A nanobody against a cupin barrel, step by step

Our target is a cupin 2 conserved barrel domain-containing protein from a Megaviridae environmental sample: MVGVALVKRGFIAQLHRHSEAENYYFIFGMGRMQVGDKVSVVTSPQKIKIAGNVPHAMTPLSSYVVLAYTFRKGPFSSIVYDYLDSKI

Our starting binder is a nanobody of 121 residues: QVQLVESGGRLVQTGGSLRLSCAASGDTSGTIAVGWFRQAPGKEREFVAAIIWIGDRTYYADSVAGRFTISRDNAKNTVALQMNSLKPEDTAIYYCAATLGLEGDEFRRYWGQGTQVTVSS

The two are predicted to dock like this:
Amino acid sequence: MVGVALVKRGFIAQLHRHSEAENYYFIFGMGRMQVGDKVSVVTSPQKIKIAGNVPHAMTPLSSYVVLAYTFRKGPFSSIVYDYLDSKI
Amino acid sequence: QVQLVESGGRLVQTGGSLRLSCAASGDTSGTIAVGWFRQAPGKEREFVAAIIWIGDRTYYADSVAGRFTISRDNAKNTVALQMNSLKPEDTAIYYCAATLGLEGDEFRRYWGQGTQVTVSS
């Protein structure tokens, strides 16, 4: 199952986790990617593997980032996102 | 191998319209997305528009939204950029780029040579 997102500079893919393992595929653009405690710069095209329950976030460094993302199971509506940073 | 060739760039007046084409040759199986980018002298290359093969979803930079339209002609293996209401700040070399998925979770990016668009006042 494949989803696609565009994240514009000035917005973020907010820090969160979920029990499902996930792959991010950077299609266009460049971003600062957090996976667990590690932060790196990712330049498209590139695949990033994210293990289940590992917190992750992405902040665009180019004017936007186009991502594809995949989960091993289920429709996207069955994924329970645990957002970790904003309100507290 | 994939080669991308842009065409259609020329001099036009402010308020005018122009249609760019990106023709692909070679083995284009596995195409994920095609995008248009532009670069003015002394500036960084910036995103203009993209079309994603799955669902033909389109995305635009804010500076061109509502004026530019990206489209795909699957019969001709081309991607077009229709540019309306052109402004002097749209002056740039326009490049198309394709991202293809390969075996083993590998990806490949191809770039065209660029086509010059000049918008006079």
């Amino acid at each position: 199952m494949v989803g696609v997102a565009l994240v514009k500079r000035g917005f973020i893919a907010q820090l969160h986790r979920h029990s499902e393992a996930e792959n991010y595929y950077f299609i266009f653009g460049m971003g600062r990617m957090q996976v667990g405690d590690k932060v790196s710069v990712v330049t498209s095209p590139q695949k990033i593997k994210i293990a289940g329950n590992v917190p992750h976030a992405m902040t665009p460094l180019s004017s936007y980032v186009v991502l594809a993302y995949t989960f091993r199971k289920g429709p996207f509506s069955s994924i329970v996102y645990d957002y970790l940073d904003s309100k507290i | 191998q994939v080669q991308l060739v842009e065409s259609g760039g020329r001099l036009v007046q402010t308020g005018g319209s122009l249609r760019l084409s990106c023709a692909a040759s070679g083995d284009t199986s596995g195409t994920i997305a095609v995008g248009w980018f532009r670069q003015a002298p002394g500036k960084e290359r910036e995103f203009v528009a993209a079309i994603i093969w799955i669902g033909d979803r389109t995305y635009y930079a804010d500076s061109v939204a509502g004026r530019f339209t990206i489209s795909r002609d699957n019969a001709k293996n081309t991607v077009a950029l229709q540019m309306n209401s052109l402004k002097p700040e749209d002056t740039a070399i326009y490049y198309c780029a394709a991202t293809l998925g390969l075996e083993g979770d590998e990806f490949r990016r191809y770039w065209g040579q660029g086509t010059q668009v000049t918008v006079s006042s």

We number sequentially along each chain, with no antibody scheme. Every structure and binding effect here is computed rather than measured.

The site is mostly strand surface. The binder's CDR2 covers the target's Val4 and Leu6, while CDR1 and the framework meet Ile27, Phe28 and Tyr64. CDR3 reaches Tyr25, Ile27, Phe28 and the loop holding Ser44 and Pro45. Two salt bridges join the binder's Asp62 and Asp105 to the target's Lys8 and Lys47, respectively. Mutations are always in the binder, and each step is compared with the best design so far, which we call the working design.

We begin with Ala33 to Thr, Thr99 to Tyr and Arg109 to Lys, and the binder is predicted to bind far more loosely. Originally, Ala33 touches the target's Phe28, Thr99 hydrogen-bonds to the backbone of Ile27, and Arg109 lies against Phe28 and Pro45 while bonding to Ser44. The variant cannot be placed reliably. Crowding is plausible, but we cannot single out a mutation.

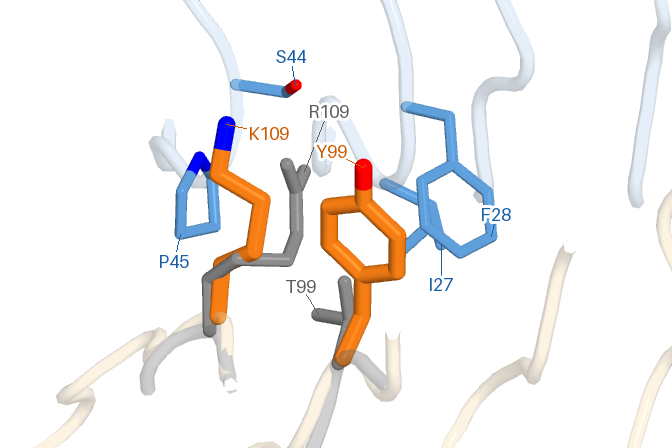
Arg109 to Lys and Thr99 to Tyr, laid onto the earlier pose near Ile27, Phe28, Ser44 and Pro45, with old side chains gray, new ones orange and target residues blue. The close-ups each come from a single predicted structure, whose polar contacts are dashed; only those that persist from model to model count as bonds in the text.

In the mutant with Thr99 to Ile and Arg109 to Trp, predicted binding is greatly diminished. Again, no dependable pose emerges. Isoleucine lacks threonine's hydroxyl, and tryptophan puts a rigid double ring where a flexible chain met the target's loop, though their effects cannot be separated.

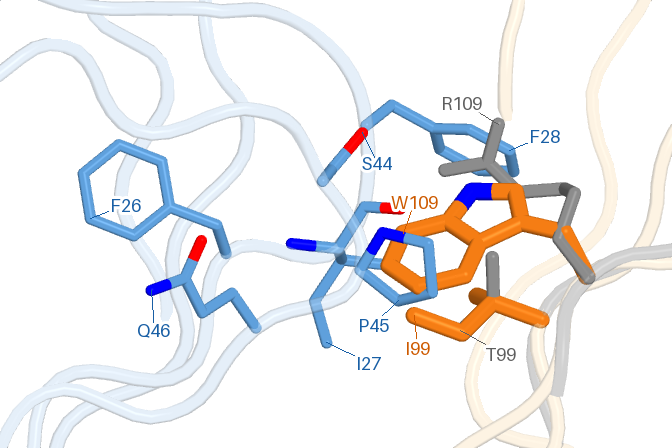
Arg109 to Trp and Thr99 to Ile, laid onto the earlier pose near Ile27, Phe28, Ser44 and Pro45.

If we introduce Asp105 to Tyr and Arg109 to Leu, we see looser predicted binding. Neutral side chains cannot keep the salt bridge to the target's Lys47, and leucine cannot bond to Ser44. That may matter, but the new pose is too uncertain to say.

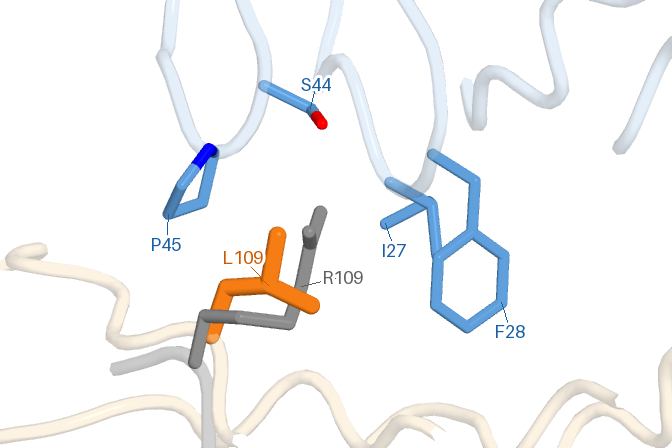
Arg109 to Leu beside the target's Phe28, Ser44 and Pro45.

Should Gly35 to Ala, Ala97 to Val and Arg109 to Asn be adopted, the target is expected to be held more weakly. Gly35 and Ala97 only graze the target's Phe28, and both grow while position 109 shortens. Without a trustworthy pose, the cause stays open.

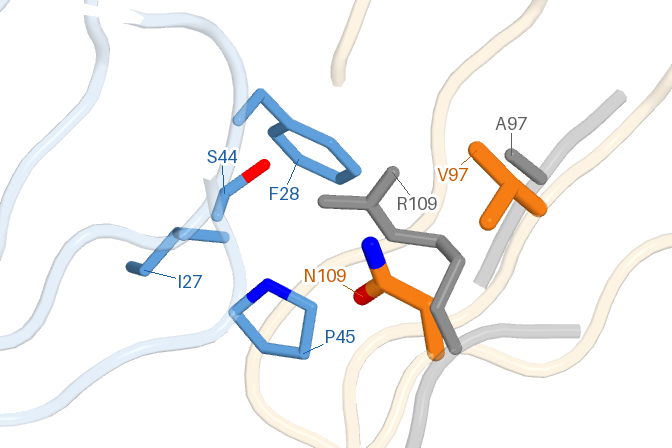
Arg109 to Asn and Ala97 to Val near the target's Ile27, Phe28, Ser44 and Pro45.

As for Ile32 to Pro, Ala97 to His and Phe107 to Tyr, this binder is predicted to bind much more loosely. Ile32 rested on the target's Ile27, and Phe107 on Tyr25 and Pro45. Proline restricts the backbone and the other mutations add polar bulk, but no clear pose tells us which matters.

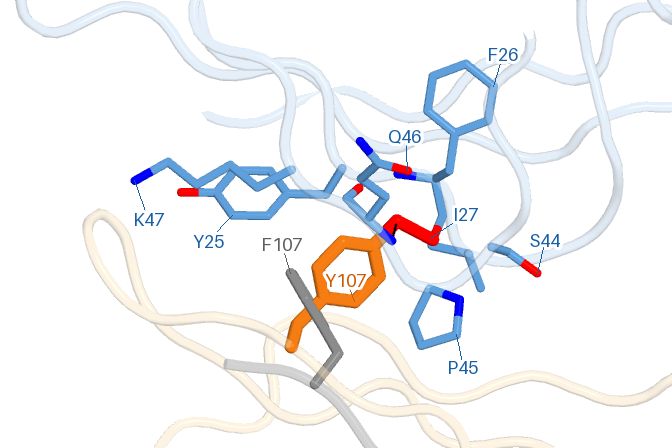
Phe107 to Tyr near the target's Tyr25, Pro45 and Gln46.

The mutant combining Val34 to Leu, Phe107 to Tyr and Arg109 to Tyr has sharply diminished binding in the prediction. Val34 was only brushing the target's Phe28. Two tyrosines might crowd Pro45, which both original residues touch, although the placement is again unreliable. We still have our starting design.

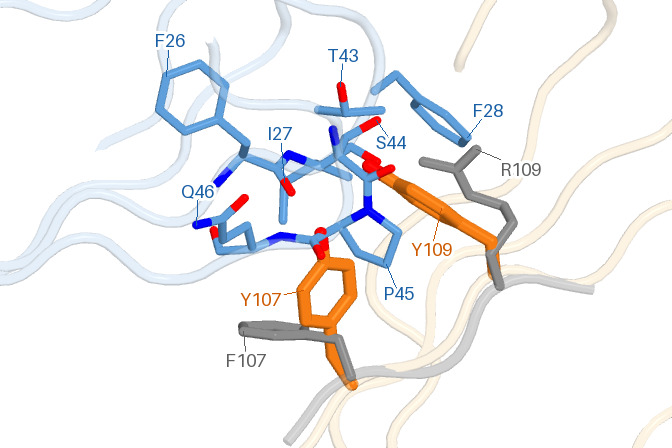
Arg109 to Tyr and Phe107 to Tyr, laid onto the earlier pose near Phe28, Ser44 and Pro45.

If we introduce Arg109 to Ala alone, predicted binding holds steady. Alanine keeps the target's Pro45 but gives up Phe28 and the Ser44 hydrogen bond, while the binder's Phe47 picks up Val66. So arginine's extra contacts appear dispensable, and losing them is unlikely to explain the earlier steps by itself. With no gain, Arg109 stays.

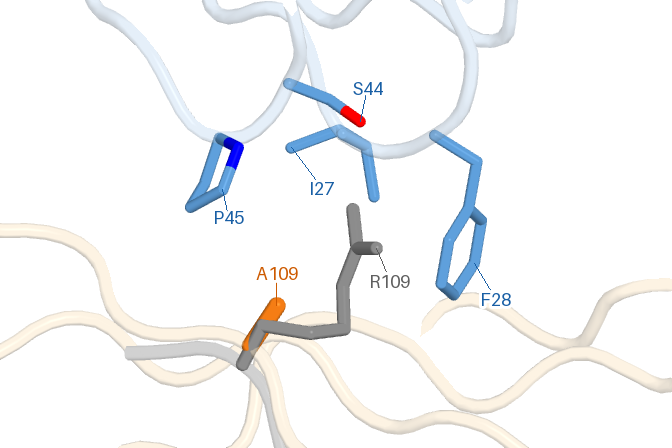
Arg109 to Ala beside the target's Phe28, Ser44 and Pro45.

Should Phe107 to Leu be adopted, the target is predicted to be held more tightly. Leucine retains the target's Tyr25 and Pro45 and adds Gln46. Presumably a smaller, flexible hydrocarbon settles here better than a flat ring. This becomes the working design.

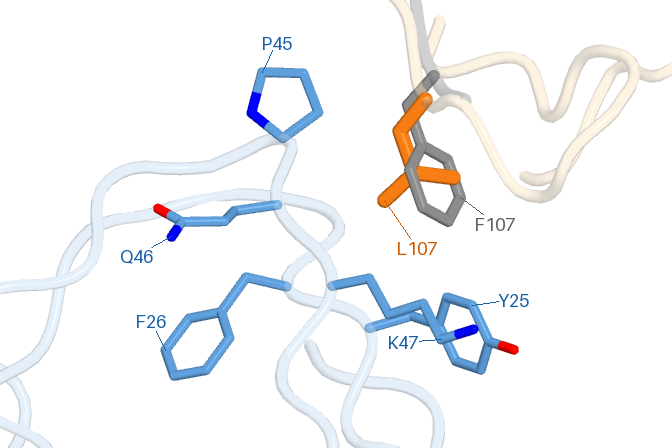
Phe107 to Leu among the target's Tyr25, Pro45 and Gln46.

With Leu107 to Ile, the binder is predicted to bind more loosely. Isoleucine touches the same three residues, so its contacts do not explain the drop. Branching next to the backbone may subtly move CDR3, where Arg109 loses a bond it now makes to the target's Ile27 backbone. We keep leucine.

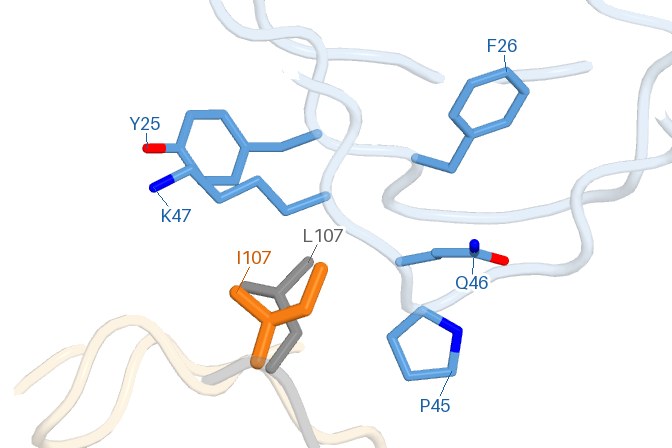
Leu107 to Ile among the target's Tyr25, Pro45 and Gln46.

In the mutant with Trp53 to Phe and Gly101 to Met, modelled binding is enhanced. Neither original residue has a lasting contact with the target, and Phe53 has none either. Met101, however, reaches the target's Tyr25, and its flexible, sulfur-containing chain suits an aromatic ring. That is the likelier explanation, though it is not tested alone. Both mutations go forward.

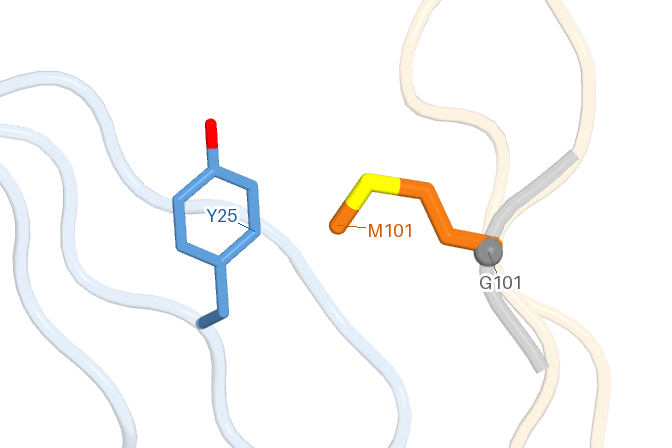
Gly101 to Met beside the target's Tyr25.

If we introduce Ile54 to Tyr, Ala97 to Trp and Thr99 to Val, we see looser computed binding. Tyr54 extends from the target's Val2 to Tyr25 and Thr70, and Trp97 presses on Ile27 and Phe28. But Val99 loses threonine's hydrogen bond and only skims Ile27 and Pro45. The binder's Ile32 trades Ile27 for Tyr25, and Ala33 and Ala50 leave Phe28. Despite new hydrogen bonds from the framework, the large rings seem to displace useful packing. The working design stands.

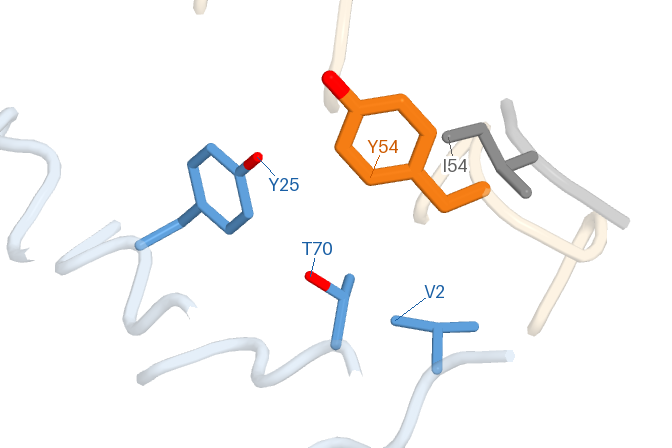
Ile54 to Tyr near the target's Val2, Tyr25 and Thr70, with the old binder laid onto the new pose.

Should Arg57 to Ile, Tyr59 to Phe and Thr99 to Val be adopted, the target is expected to be held more tightly. Ile57 sits against the target's Val4, which arginine hardly reached. Phe59 gives up a hydrogen bond to the Val4 backbone but adds Ala5 and Val66 to its contacts with Val4 and Leu6. Val99 also gives up a hydrogen bond, this time nestling against Ile27 and Phe28.

Elsewhere, Ala33 leaves the target's Phe28, Asp105 leaves Tyr25, and Arg109 shifts a backbone bond from Ile27 to Ser44. Matching nonpolar surfaces appears to outweigh the losses, though the credit belongs to the trio. All three enter the working design.

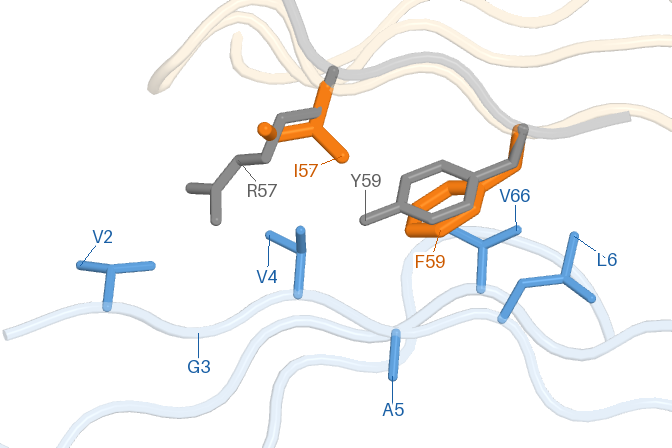
Tyr59 to Phe and Arg57 to Ile over the target's Val4, Ala5, Leu6 and Val66.

As for Arg109 to Tyr on its own, this binder is predicted to bind far more loosely. Tyrosine loses the bond to the target's Ser44 backbone, yet keeps another to Ser44, touches Phe28 and Pro45, and bonds to the Ile27 backbone. These contacts do not explain the fall. Since alanine was tolerated, we might suspect that the ring fits awkwardly. Arginine remains.

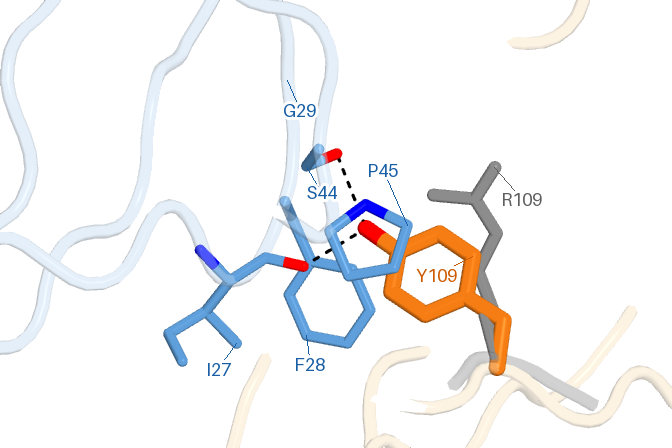
Arg109 to Tyr near the target's Ile27, Phe28, Ser44 and Pro45.

The mutant carrying Gly35 to Ser, Ile54 to Thr and Ala97 to Gly shows greatly diminished predicted binding. Ser35 now meets the target's Phe28, as does Ala33, but Gly97 loses touch with it. Thr54 scarcely reaches Val2, the binder's Phe47 leaves Val66, and Arg109's backbone bond returns to Ile27. Thinner nonpolar packing and a hydroxyl against Phe28 could both be costly. We leave these behind.

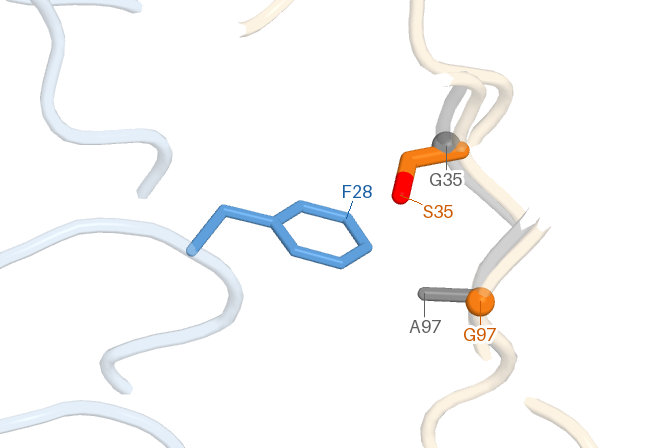
Gly35 to Ser and Ala97 to Gly beside the target's Phe28.

If we introduce Arg108 to Met and Arg109 to Val, modelled binding is steady. Position 108 just brushes the target's Pro45 either way. Val109 keeps Pro45 and drops both bonds to Ser44, again suggesting that a compact side chain suffices. The working design is unchanged.

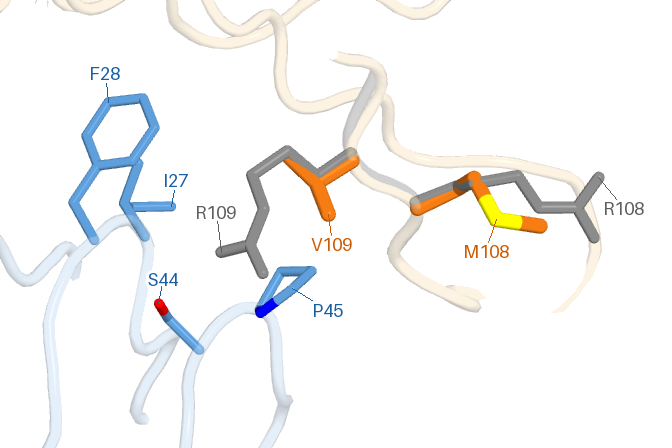
Arg109 to Val and Arg108 to Met near the target's Ser44 and Pro45.

Should Ile52 to Arg and Phe59 to Ile be adopted, the target is predicted to be held far more weakly. Both original residues covered the target's Val4. Now the binder shifts, with Arg52 at Ile27, Phe28 and Ser44, and Ile59 at Tyr25 and Gln46. The binder's Ala50 loses Phe28, and Ala61 and Asp62 lose their contacts with Tyr64. Adding a charge and removing a ring probably undoes the match to the nonpolar strand, so we keep neither.

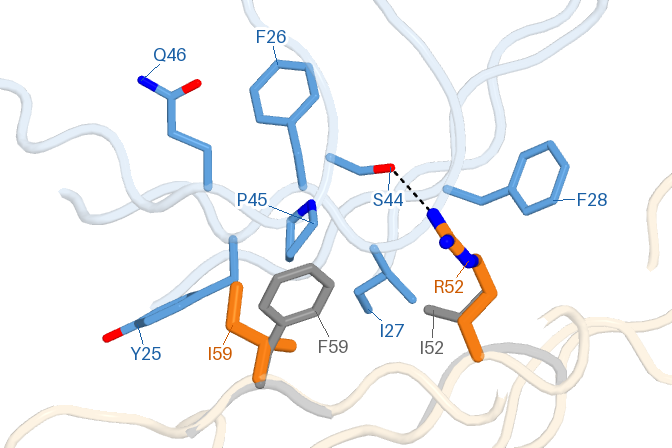
Phe59 to Ile and Ile52 to Arg near the target's Tyr25, Ile27, Phe28 and Gln46, with the old binder laid onto the new pose.

Our best design therefore carries Trp53 to Phe, Arg57 to Ile, Tyr59 to Phe, Thr99 to Val, Gly101 to Met and Phe107 to Leu. It is predicted to bind far better than the start, with a confidently modelled interface.

Here is its sequence: QVQLVESGGRLVQTGGSLRLSCAASGDTSGTIAVGWFRQAPGKEREFVAAIIFIGDITFYADSVAGRFTISRDNAKNTVALQMNSLKPEDTAIYYCAAVLMLEGDELRRYWGQGTQVTVSS

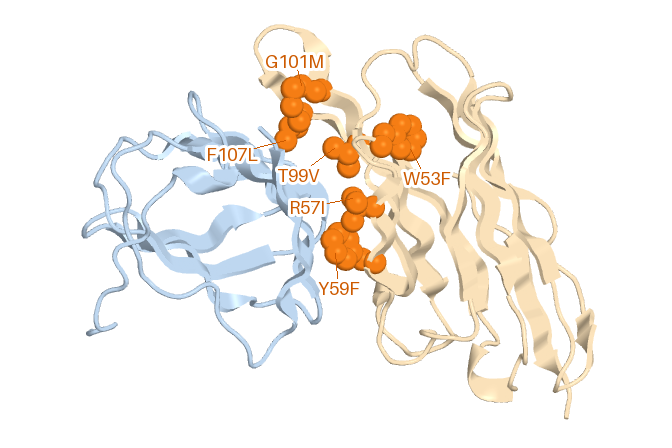
The final complex, with the target pale blue, the binder pale orange and the side chains that differ from the start as orange spheres.

So what does this target want? The predictions favor nonpolar cover across its strands: isoleucines at binder positions 52, 54 and 57 over Val2 and Val4, and phenylalanines at 47 and 59 around Leu6 and Val66. The target's Ile27 and Phe28 are covered by the binder's Ile32, Phe37, Ala50 and Val99. Its Tyr25 takes flexible hydrophobic chains, methionine at 101 and leucine at 107, where leucine outperforms both phenylalanine and isoleucine. The aspartates at 62 and 105 keep their lysine partners, though neither is tested alone.

Position 109 accepts arginine, alanine or valine against the target's Pro45, and the predictions argue against tyrosine there. More tentatively, since these mutations come in groups, they discourage large rings at 97 and 99 and polar or charged replacements at 52 and 54. On this surface, a comfortable nonpolar fit appears to count for more than extra hydrogen bonds.